# Helices and a Loop on a Strand Surface: Reading Mutations in a Minibinder

The target is a VOC family protein from Spartinivicinus, and the sequence shown may be one domain of it.

Target sequence: MLDHIGIYVTDYMASKEFYKTILAPLGYKVVAEVQGWVAIGDNKPRLWLMGGAKTIPAVQLAFQLNNRQLVDQCYQLAMANGGFSQAEPGKRLIYEQTYYGAFVEDLDQHIIKFICK

Starting binder: SDPNSPAVMEAMKEFMASQVRKEIRAGDVDLVRRPLDAIKAAFRNDPDMAEVIREGEEFLARQ

Every statement about binding here, contacts and outcomes alike, is computed from predicted structures; nothing was measured.

## The two helices at the target's Trp37

Step 1 makes M16F/L31F/P35A, with residue 16 on helix 1 of the binder and 31 and 35 on helix 2. The combination is strongly disfavored by the calculation, and the running best remains the starting design. There, Met16 lies against the target's Val34 and Trp37, Leu31 against Tyr8, and Pro35 against Trp37. With the mutations, the model no longer places the binder reliably, so no new contacts can be read. Two large aromatic rings arriving together may be too bulky for this surface, but the three changes can't be separated.

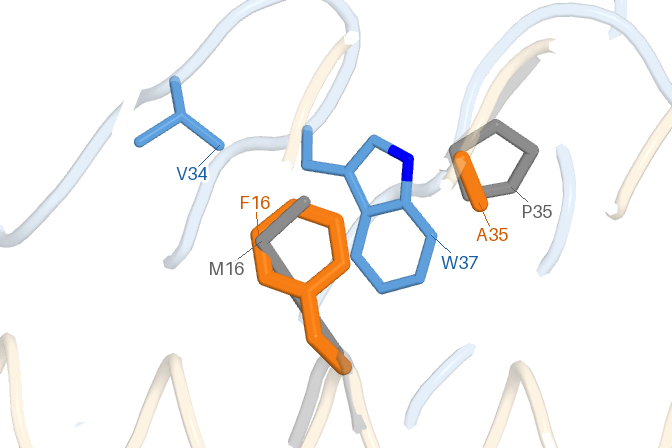
Close-up of M16F/P35A, with the old side chains gray, the new ones orange, and the target's Val34 and Trp37 blue. Dashes in these pictures mark polar contacts in a single prediction; the discussion ignores those that don't recur across predictions.

Step 2 makes A11Y/M12F/F15L, all on helix 1. The calculation disfavors this set, which is dropped. Residue 11 trades the target's Trp48 for Pro45, while Phe12 keeps all of Met12's neighbors: Ala32, Glu33, Val34, Trp37 and Trp48. Residue 15 changes most. Phe15 touches Gly6, Trp37, Trp48 and Met50, but Leu15 holds only Trp48, plausibly because it is smaller and lacks an aromatic ring. Met16, though unmutated, also loses Val34.

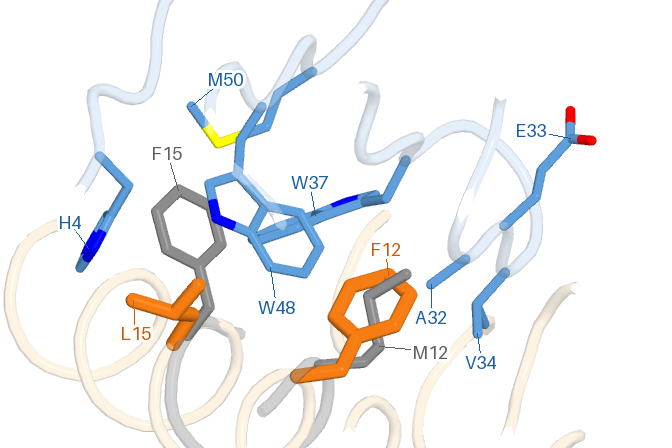
Close-up of M12F/F15L beside the target's His4, Ala32, Glu33, Val34, Trp37, Trp48 and Met50.

## The N-terminal loop and the face of helix 2

Step 3 makes P3V, a single mutation in the loop before helix 1. It is favored by the calculation and becomes the running best. Pro3 only grazes the target's Val30 and Val31; Val3 reaches Ala32 and Glu33 as well, though still lightly. A nonpolar side chain probably suits this largely nonpolar stretch of strand.

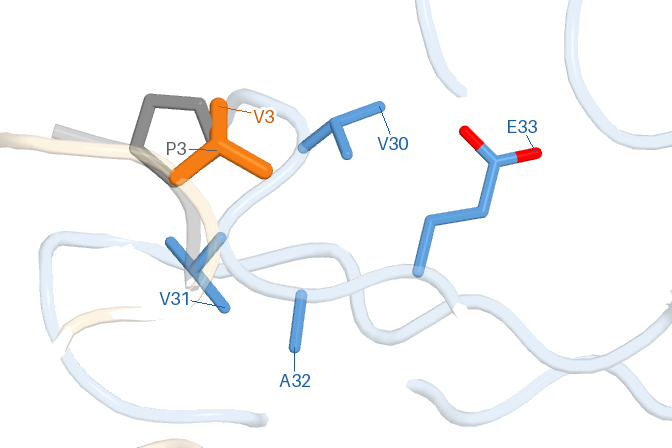
Close-up of P3V beside the target's Val30, Val31, Ala32 and Glu33.

Step 4 makes D2P/P35I/A38S, one mutation in the loop and two on helix 2. Favored by the calculation, the trio is carried forward as the new running best. Pro2 touches Val31 as faintly as Asp2 does. Ile35 keeps the contact with the target's Trp37, and Ser38 replaces Ala38's contact with the target's Gln35 by a hydrogen bond to that residue's backbone. Phe15 also gains His4. One possible reason is that Ile offers a larger nonpolar surface to Trp37, but the three mutations are never tested apart.

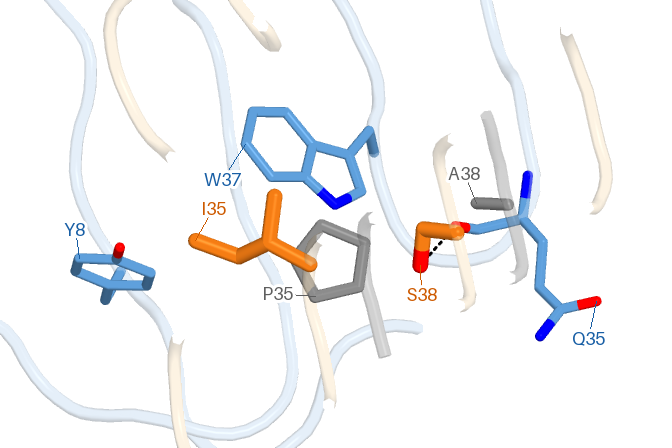
Close-up of P35I/A38S beside the target's Tyr8, Gln35 and Trp37.

## The outer side of helix 1 and its neighbors

Step 5 makes E10A, on helix 1. The calculation neither favors nor disfavors it, so the running best is kept. Neither Glu10 nor Ala10 has a lasting contact with the target. That fits the outcome: removing a charge that meets nothing across the interface should matter little.

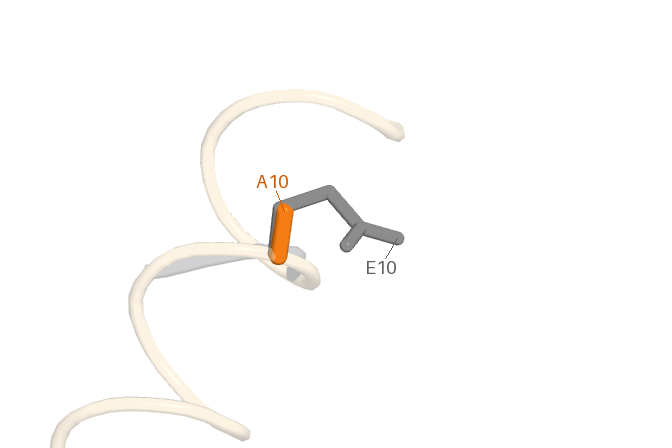
Close-up of E10A, where no target residue is close enough to be drawn.

Step 6 makes V8F/M16I/F43W, two mutations on helix 1 and one in the loop after helix 2. Strongly disfavored by the calculation, the set is discarded. Phe8 keeps Val8's contacts with the target's Val31 and Pro45 but swaps Ala32 for Lys44. Ile16 keeps Trp37 and loses Val34, while Trp43 stays on Val34 as Phe43 does. Elsewhere, Leu31 gains Ala53 and Arg34 loses its nonpolar contact with Gly52. Added bulk at residue 8 may fit poorly, though any of the three could be responsible.

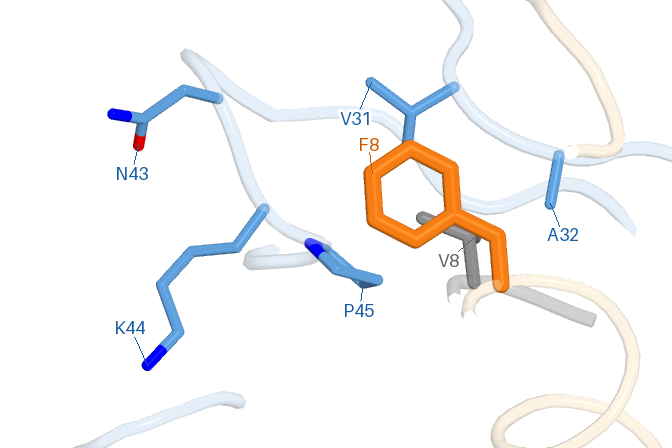
Close-up of V8F beside the target's Val31, Ala32, Asn43, Lys44 and Pro45.

Step 7 makes V3Y, in the N-terminal loop. The calculation disfavors this mutation, and Val3 stays. Tyr3 sits more firmly on the target's Val30 and Val31 but gives up the light touches on Ala32 and Glu33. Firmer contact is evidently not enough here; the larger, partly polar ring may suit the site less well than compact Val.

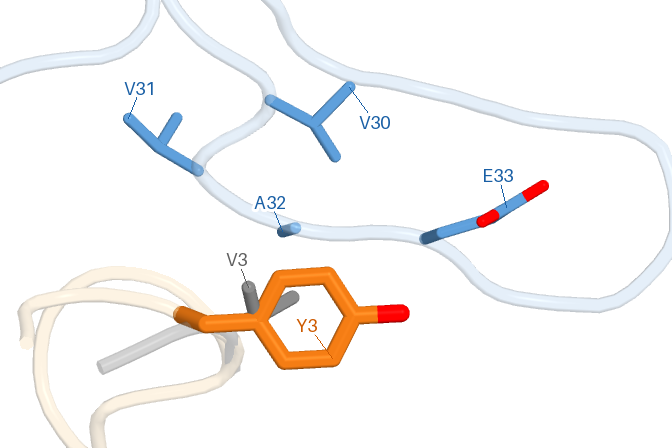
Close-up of V3Y beside the target's Val30, Val31, Ala32 and Glu33.

Step 8 makes M16I alone, in the middle of helix 1. This too is disfavored by the calculation, leaving the running best unchanged. Met16 spans the target's Val34 and Trp37, whereas Ile16 holds only Trp37. Ala11 loses Trp48, and Ser38 exchanges its hydrogen bond to the backbone of Gln35 for one to Trp37. Both side chains are nonpolar, so the likely difference is size and shape: Met is longer and can cover both residues.

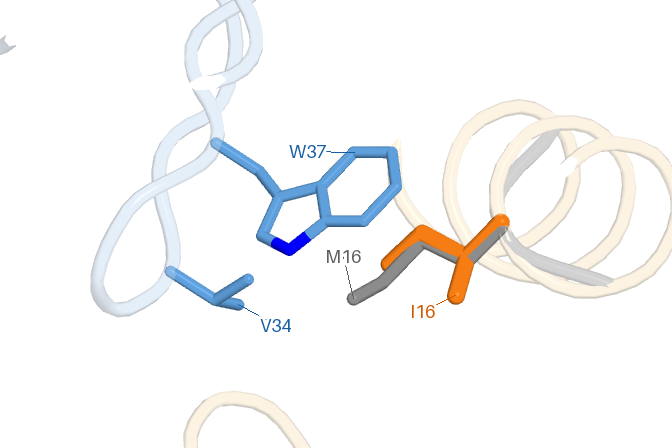
Close-up of M16I beside the target's Val34 and Trp37.

## The loop's hydrogen bonds and the polar contact at Tyr8

Step 9 makes S1W/N4F/A42I, two mutations in the N-terminal loop and one near the end of helix 2. The calculation strongly disfavors them together, and none is kept. Asn4 pairs backbone to backbone with the target's Val31, and its side chain hydrogen-bonds to the backbone of Glu33. Phe4 has neither bond, only contacts with Val31, Ala32 and Glu33. Trp1 finds no lasting partner, and Ile42 stays on Val34 as Ala42 does. Val8, Ala11 and Met12 each lose a contact. A nonpolar ring cannot replace Asn's side-chain hydrogen bond, which may explain part of the result.

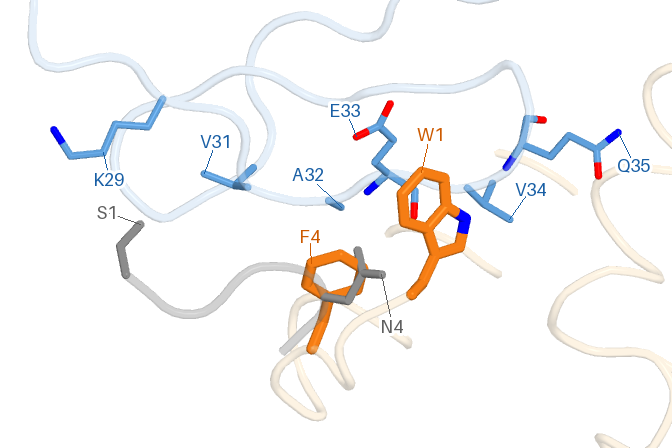
Close-up of S1W/N4F beside the target's Lys29, Val31, Ala32, Glu33, Val34 and Gln35.

Step 10 makes Q19N, on helix 1. It is disfavored by the calculation, so Gln19 remains. Gln19 hydrogen-bonds to the target's Tyr8 and also lies against Tyr8, Trp37 and Met50. Asn19 keeps the hydrogen bond but, of the other contacts, only the one with Trp37. Glu23 loses its own hydrogen bond to Tyr8, Phe15 loses His4, and Arg34 loses its nonpolar contact with Gly52. Asn has the same polar group on a shorter side chain, so lost reach is the probable reason.

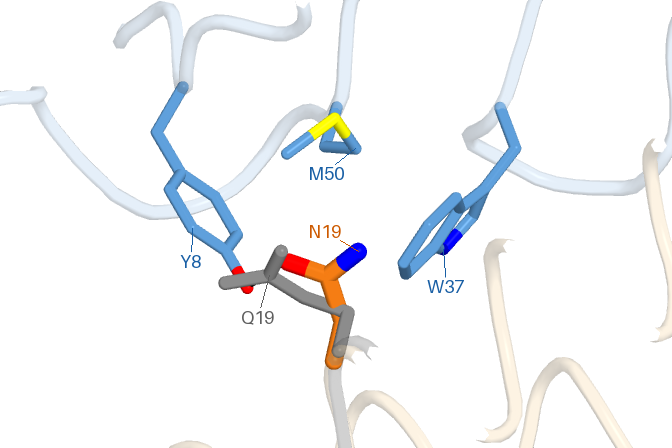
Close-up of Q19N beside the target's Tyr8, Trp37 and Met50.

Step 11 makes P2W/F15Y/Q19F, one mutation in the loop and two on helix 1. The calculation strongly disfavors the trio, which goes no further. Trp2 gains a hydrogen bond to the backbone of the target's Asn43 and contacts with Asn43 and Lys44. Tyr15 hydrogen-bonds to His4 and to the backbone of Gly6, yet loses Trp37 and Met50. Phe19 keeps Gln19's contacts with Tyr8, Trp37 and Met50 but not the hydrogen bond, since its side chain has no polar group. Asn4 also loses its bond to the backbone of Glu33. New contacts do not offset these changes in the prediction, and no single mutation can be blamed.

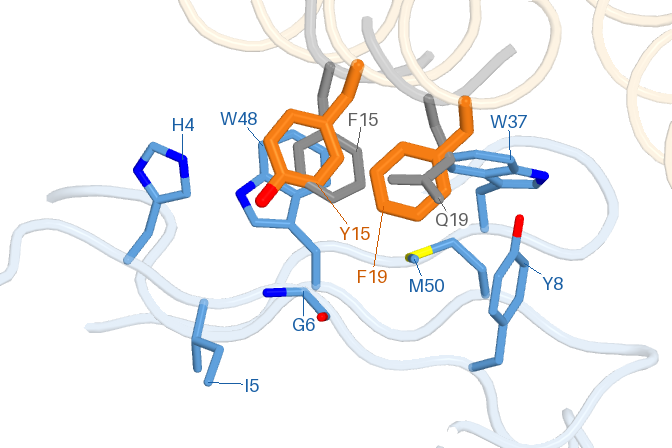
Close-up of F15Y/Q19F beside the target's His4, Ile5, Gly6, Tyr8, Trp37, Trp48 and Met50.

## The chain's start and residue 15

Step 12 makes S1N, at the very start of the binder. By the calculation it is neither favored nor disfavored, and Ser1 is retained. Asn1 meets the target's Lys29 more firmly than Ser1 does, while Arg34 loses its nonpolar contact with Gly52. Both side chains are polar, and this edge position seems to have little influence.

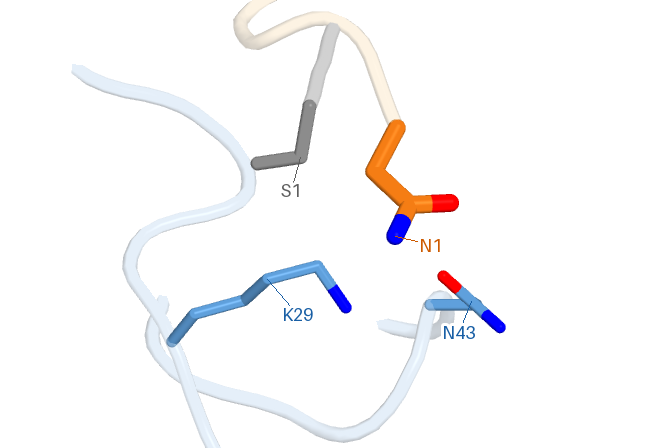
Close-up of S1N beside the target's Lys29 and Asn43.

Step 13 makes P2A/V3L/F15V, two mutations in the loop and one on helix 1. The set is disfavored by the calculation and is not adopted. Ala2 grazes Val31 just as Pro2 does, and Leu3 sits on Val30, Val31 and Ala32. Val15 keeps only Trp48, losing the target's His4, Gly6, Trp37 and Met50. Arg34 also loses its hydrogen bond to the backbone of Gly52. Val's smaller size probably accounts for the contacts lost at residue 15, but not necessarily for the whole outcome.

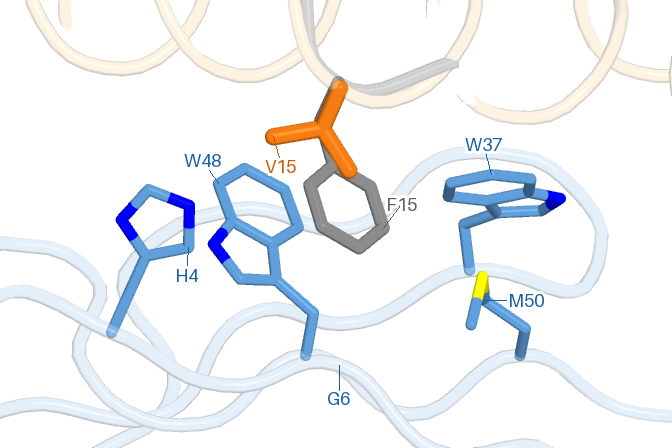
Close-up of F15V beside the target's His4, Gly6, Trp37, Trp48 and Met50.

Step 14 makes V8S/A11P/A42G, two mutations on helix 1 and one on helix 2. The calculation disfavors the combination, and the running best stands. Ser8 exchanges Val8's contacts with the target's Val31, Ala32 and Pro45 for a hydrogen bond to the backbone of Val31. Pro11 adds Pro45 to Trp48, and Gly42 only brushes Val34. Val3 gains Val30; Phe15 loses Gly6. These mixed shifts don't single out a cause.

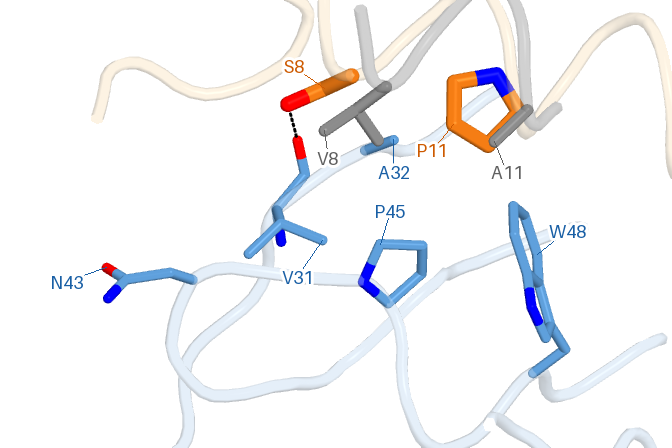
Close-up of V8S/A11P beside the target's Val31, Ala32, Asn43, Pro45 and Trp48.

Step 15 makes V3E/F15N/R34H, spread over the loop, helix 1 and helix 2. Again the calculation disfavors the set, and it is left behind. Glu3 meets only Val30, and Asn15 only Trp48. His34 hydrogen-bonds to the backbone of the target's Gly51, where Arg34 bonds to that of Gly52. A small polar side chain at residue 15 is a likely poor match for Trp37 and Met50, but the other two mutations may contribute.

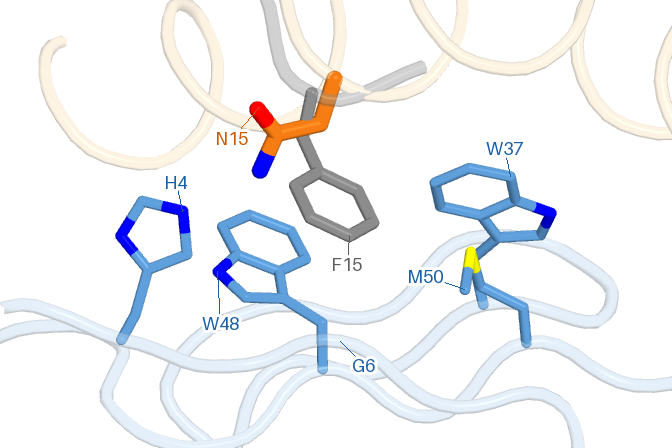
Close-up of F15N beside the target's His4, Gly6, Trp37, Trp48 and Met50.

## Helix 1, helix 2 and the loop together

Step 16 makes V8G/E10A/V52A, two mutations on helix 1 and one on helix 3. It is favored by the calculation and becomes the running best. Gly8 merely brushes the target's Val31 and Ala32, and residues 10 and 52 lack lasting target contacts before and after. Val3 gains Val30, while Phe15 loses His4 and Gly6. Ser38 gives up its bond to the backbone of Gln35 and lies against Trp37. E10A makes no difference alone in step 5, but the contacts don't explain the gain.

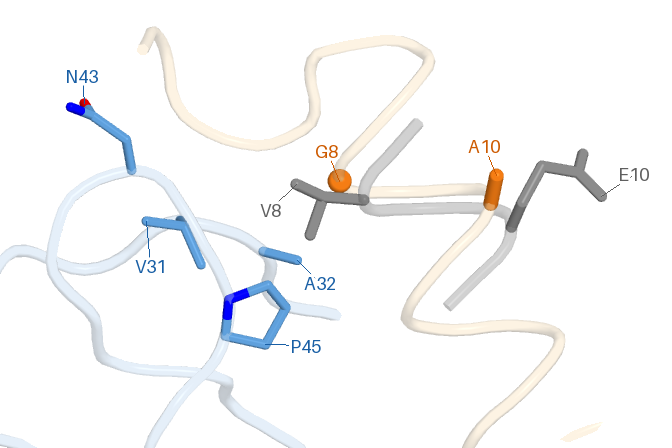
Close-up of V8G/E10A beside the target's Val31, Ala32, Asn43 and Pro45.

Step 17 makes F15W/M16E/R34Q, two mutations on helix 1 and one on helix 2. They are strongly disfavored by the calculation and set aside. Beforehand, Phe15 touches Trp37, Trp48 and Met50, Met16 touches Val34 and Trp37, and Arg34 bonds to the backbone of Gly52. Afterward the binder's placement is too uncertain to read. A charged Glu facing nonpolar Val34 and Trp37 is one plausible reason.

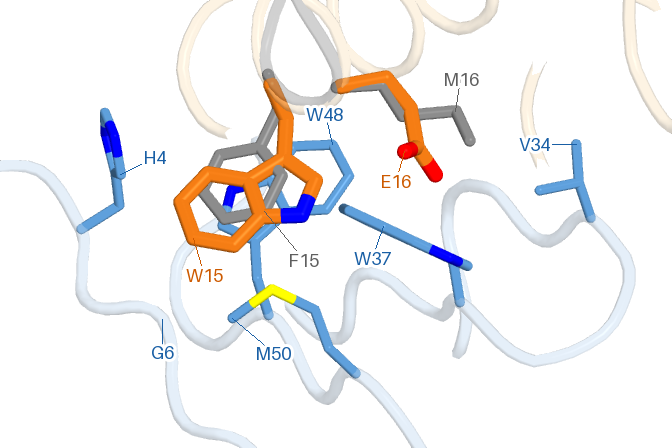
Close-up of F15W/M16E, laid onto the earlier design's pose, beside the target's His4, Gly6, Val34, Trp37, Trp48 and Met50.

Step 18 makes M16I/L31T/I35M, one mutation on helix 1 and two on helix 2. The calculation strongly disfavors this trio, so the running best holds. Ile16 again loses Val34, and Thr31 only skims Tyr8, where Leu31 sits firmly. Met35 keeps Trp37 and adds Tyr8; Phe15 regains Gly6. Thr is smaller and more polar than Leu, which may weaken the contact with Tyr8, though M16I is already disfavored alone in step 8.

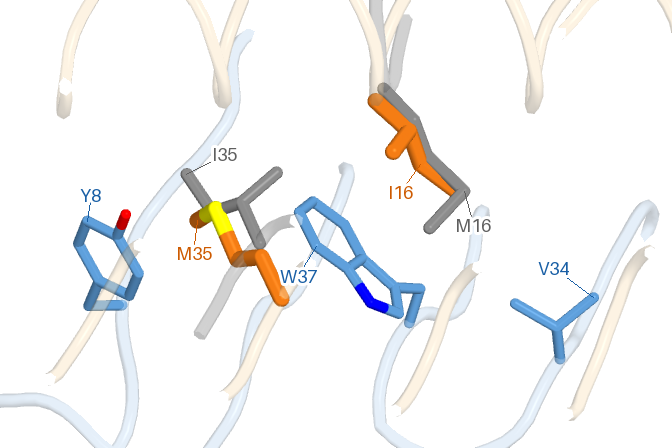
Close-up of M16I/I35M beside the target's Tyr8, Val34 and Trp37.

Step 19 makes V3P/N4R/M12A, two mutations in the loop and one on helix 1. Strongly disfavored by the calculation, they are rejected. Pro3 touches Val30 and Ala32 and pairs backbone to backbone with Glu33, but Arg4 loses both of Asn4's hydrogen bonds and only skims Glu33. Ala12 keeps Val34 and Trp48 while losing Ala32, Glu33 and Trp37, as expected of a much smaller side chain. The shares of the three remain unknown.

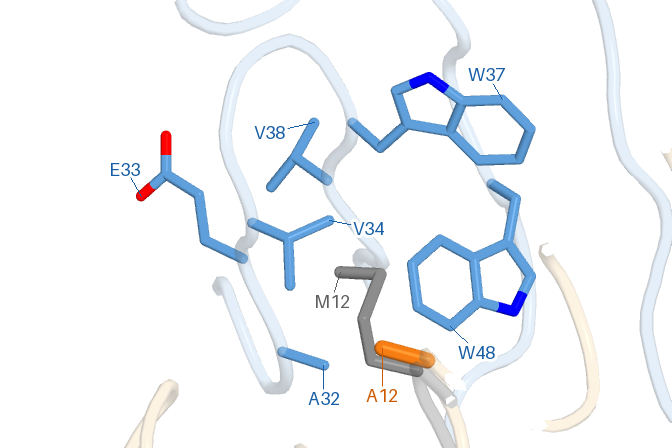
Close-up of M12A beside the target's Ala32, Glu33, Val34, Trp37, Val38 and Trp48.

## The overall best design

The best design is the running best set in step 16. The calculation strongly favors it over the starting binder, with a confidently predicted interface.

Final binder: SPVNSPAGMAAMKEFMASQVRKEIRAGDVDLVRRILDSIKAAFRNDPDMAEAIREGEEFLARQ

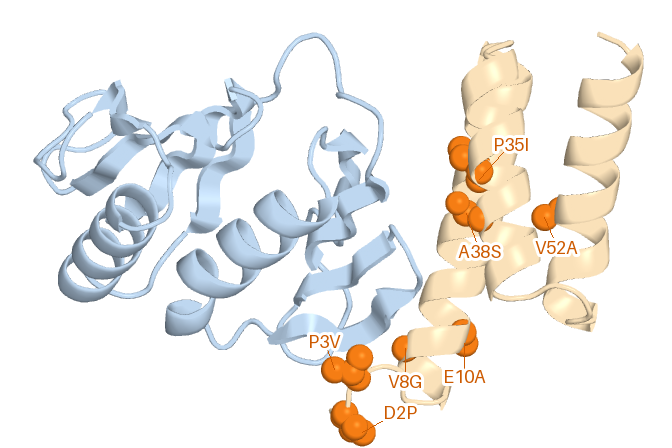
The whole final complex, with the target pale blue, the binder pale orange, and the side chains that differ from the start shown as orange spheres.

## What this target wants from a binder

The predictions favor a nonpolar helix 1 face against the target's Val34, Trp37, Trp48 and Met50. Met16 has the clearest support, since Ile is disfavored there even alone; Phe and Glu fail only in combinations. Phe15 outlasts Leu, Tyr, Val, Asn and Trp, and Met12 outlasts Phe and Ala, but always in mixed sets.

At the target's Tyr8, the predictions favor a side chain both polar and long: Gln19 over Asn alone, and over Phe in a set. Leu31 beside it is best left nonpolar and moderate in size, with the same caution about combined mutations. Ile35 suits Trp37 within a favored set.

In the loop, compact Val3 is favored over Pro and Tyr in single tests. Asn4, with its two hydrogen bonds, and Arg34, bonded to the backbone of Gly52, seem worth keeping, though their replacements are never tested alone. Residues 1 and 10 tolerate the single changes tried, and Gly8 belongs to a favored set for reasons the contacts leave open.

What to avoid, on these predictions, is shortening Gln19, branching or charging residue 16, shrinking residue 15, and assuming that more contacts mean stronger binding.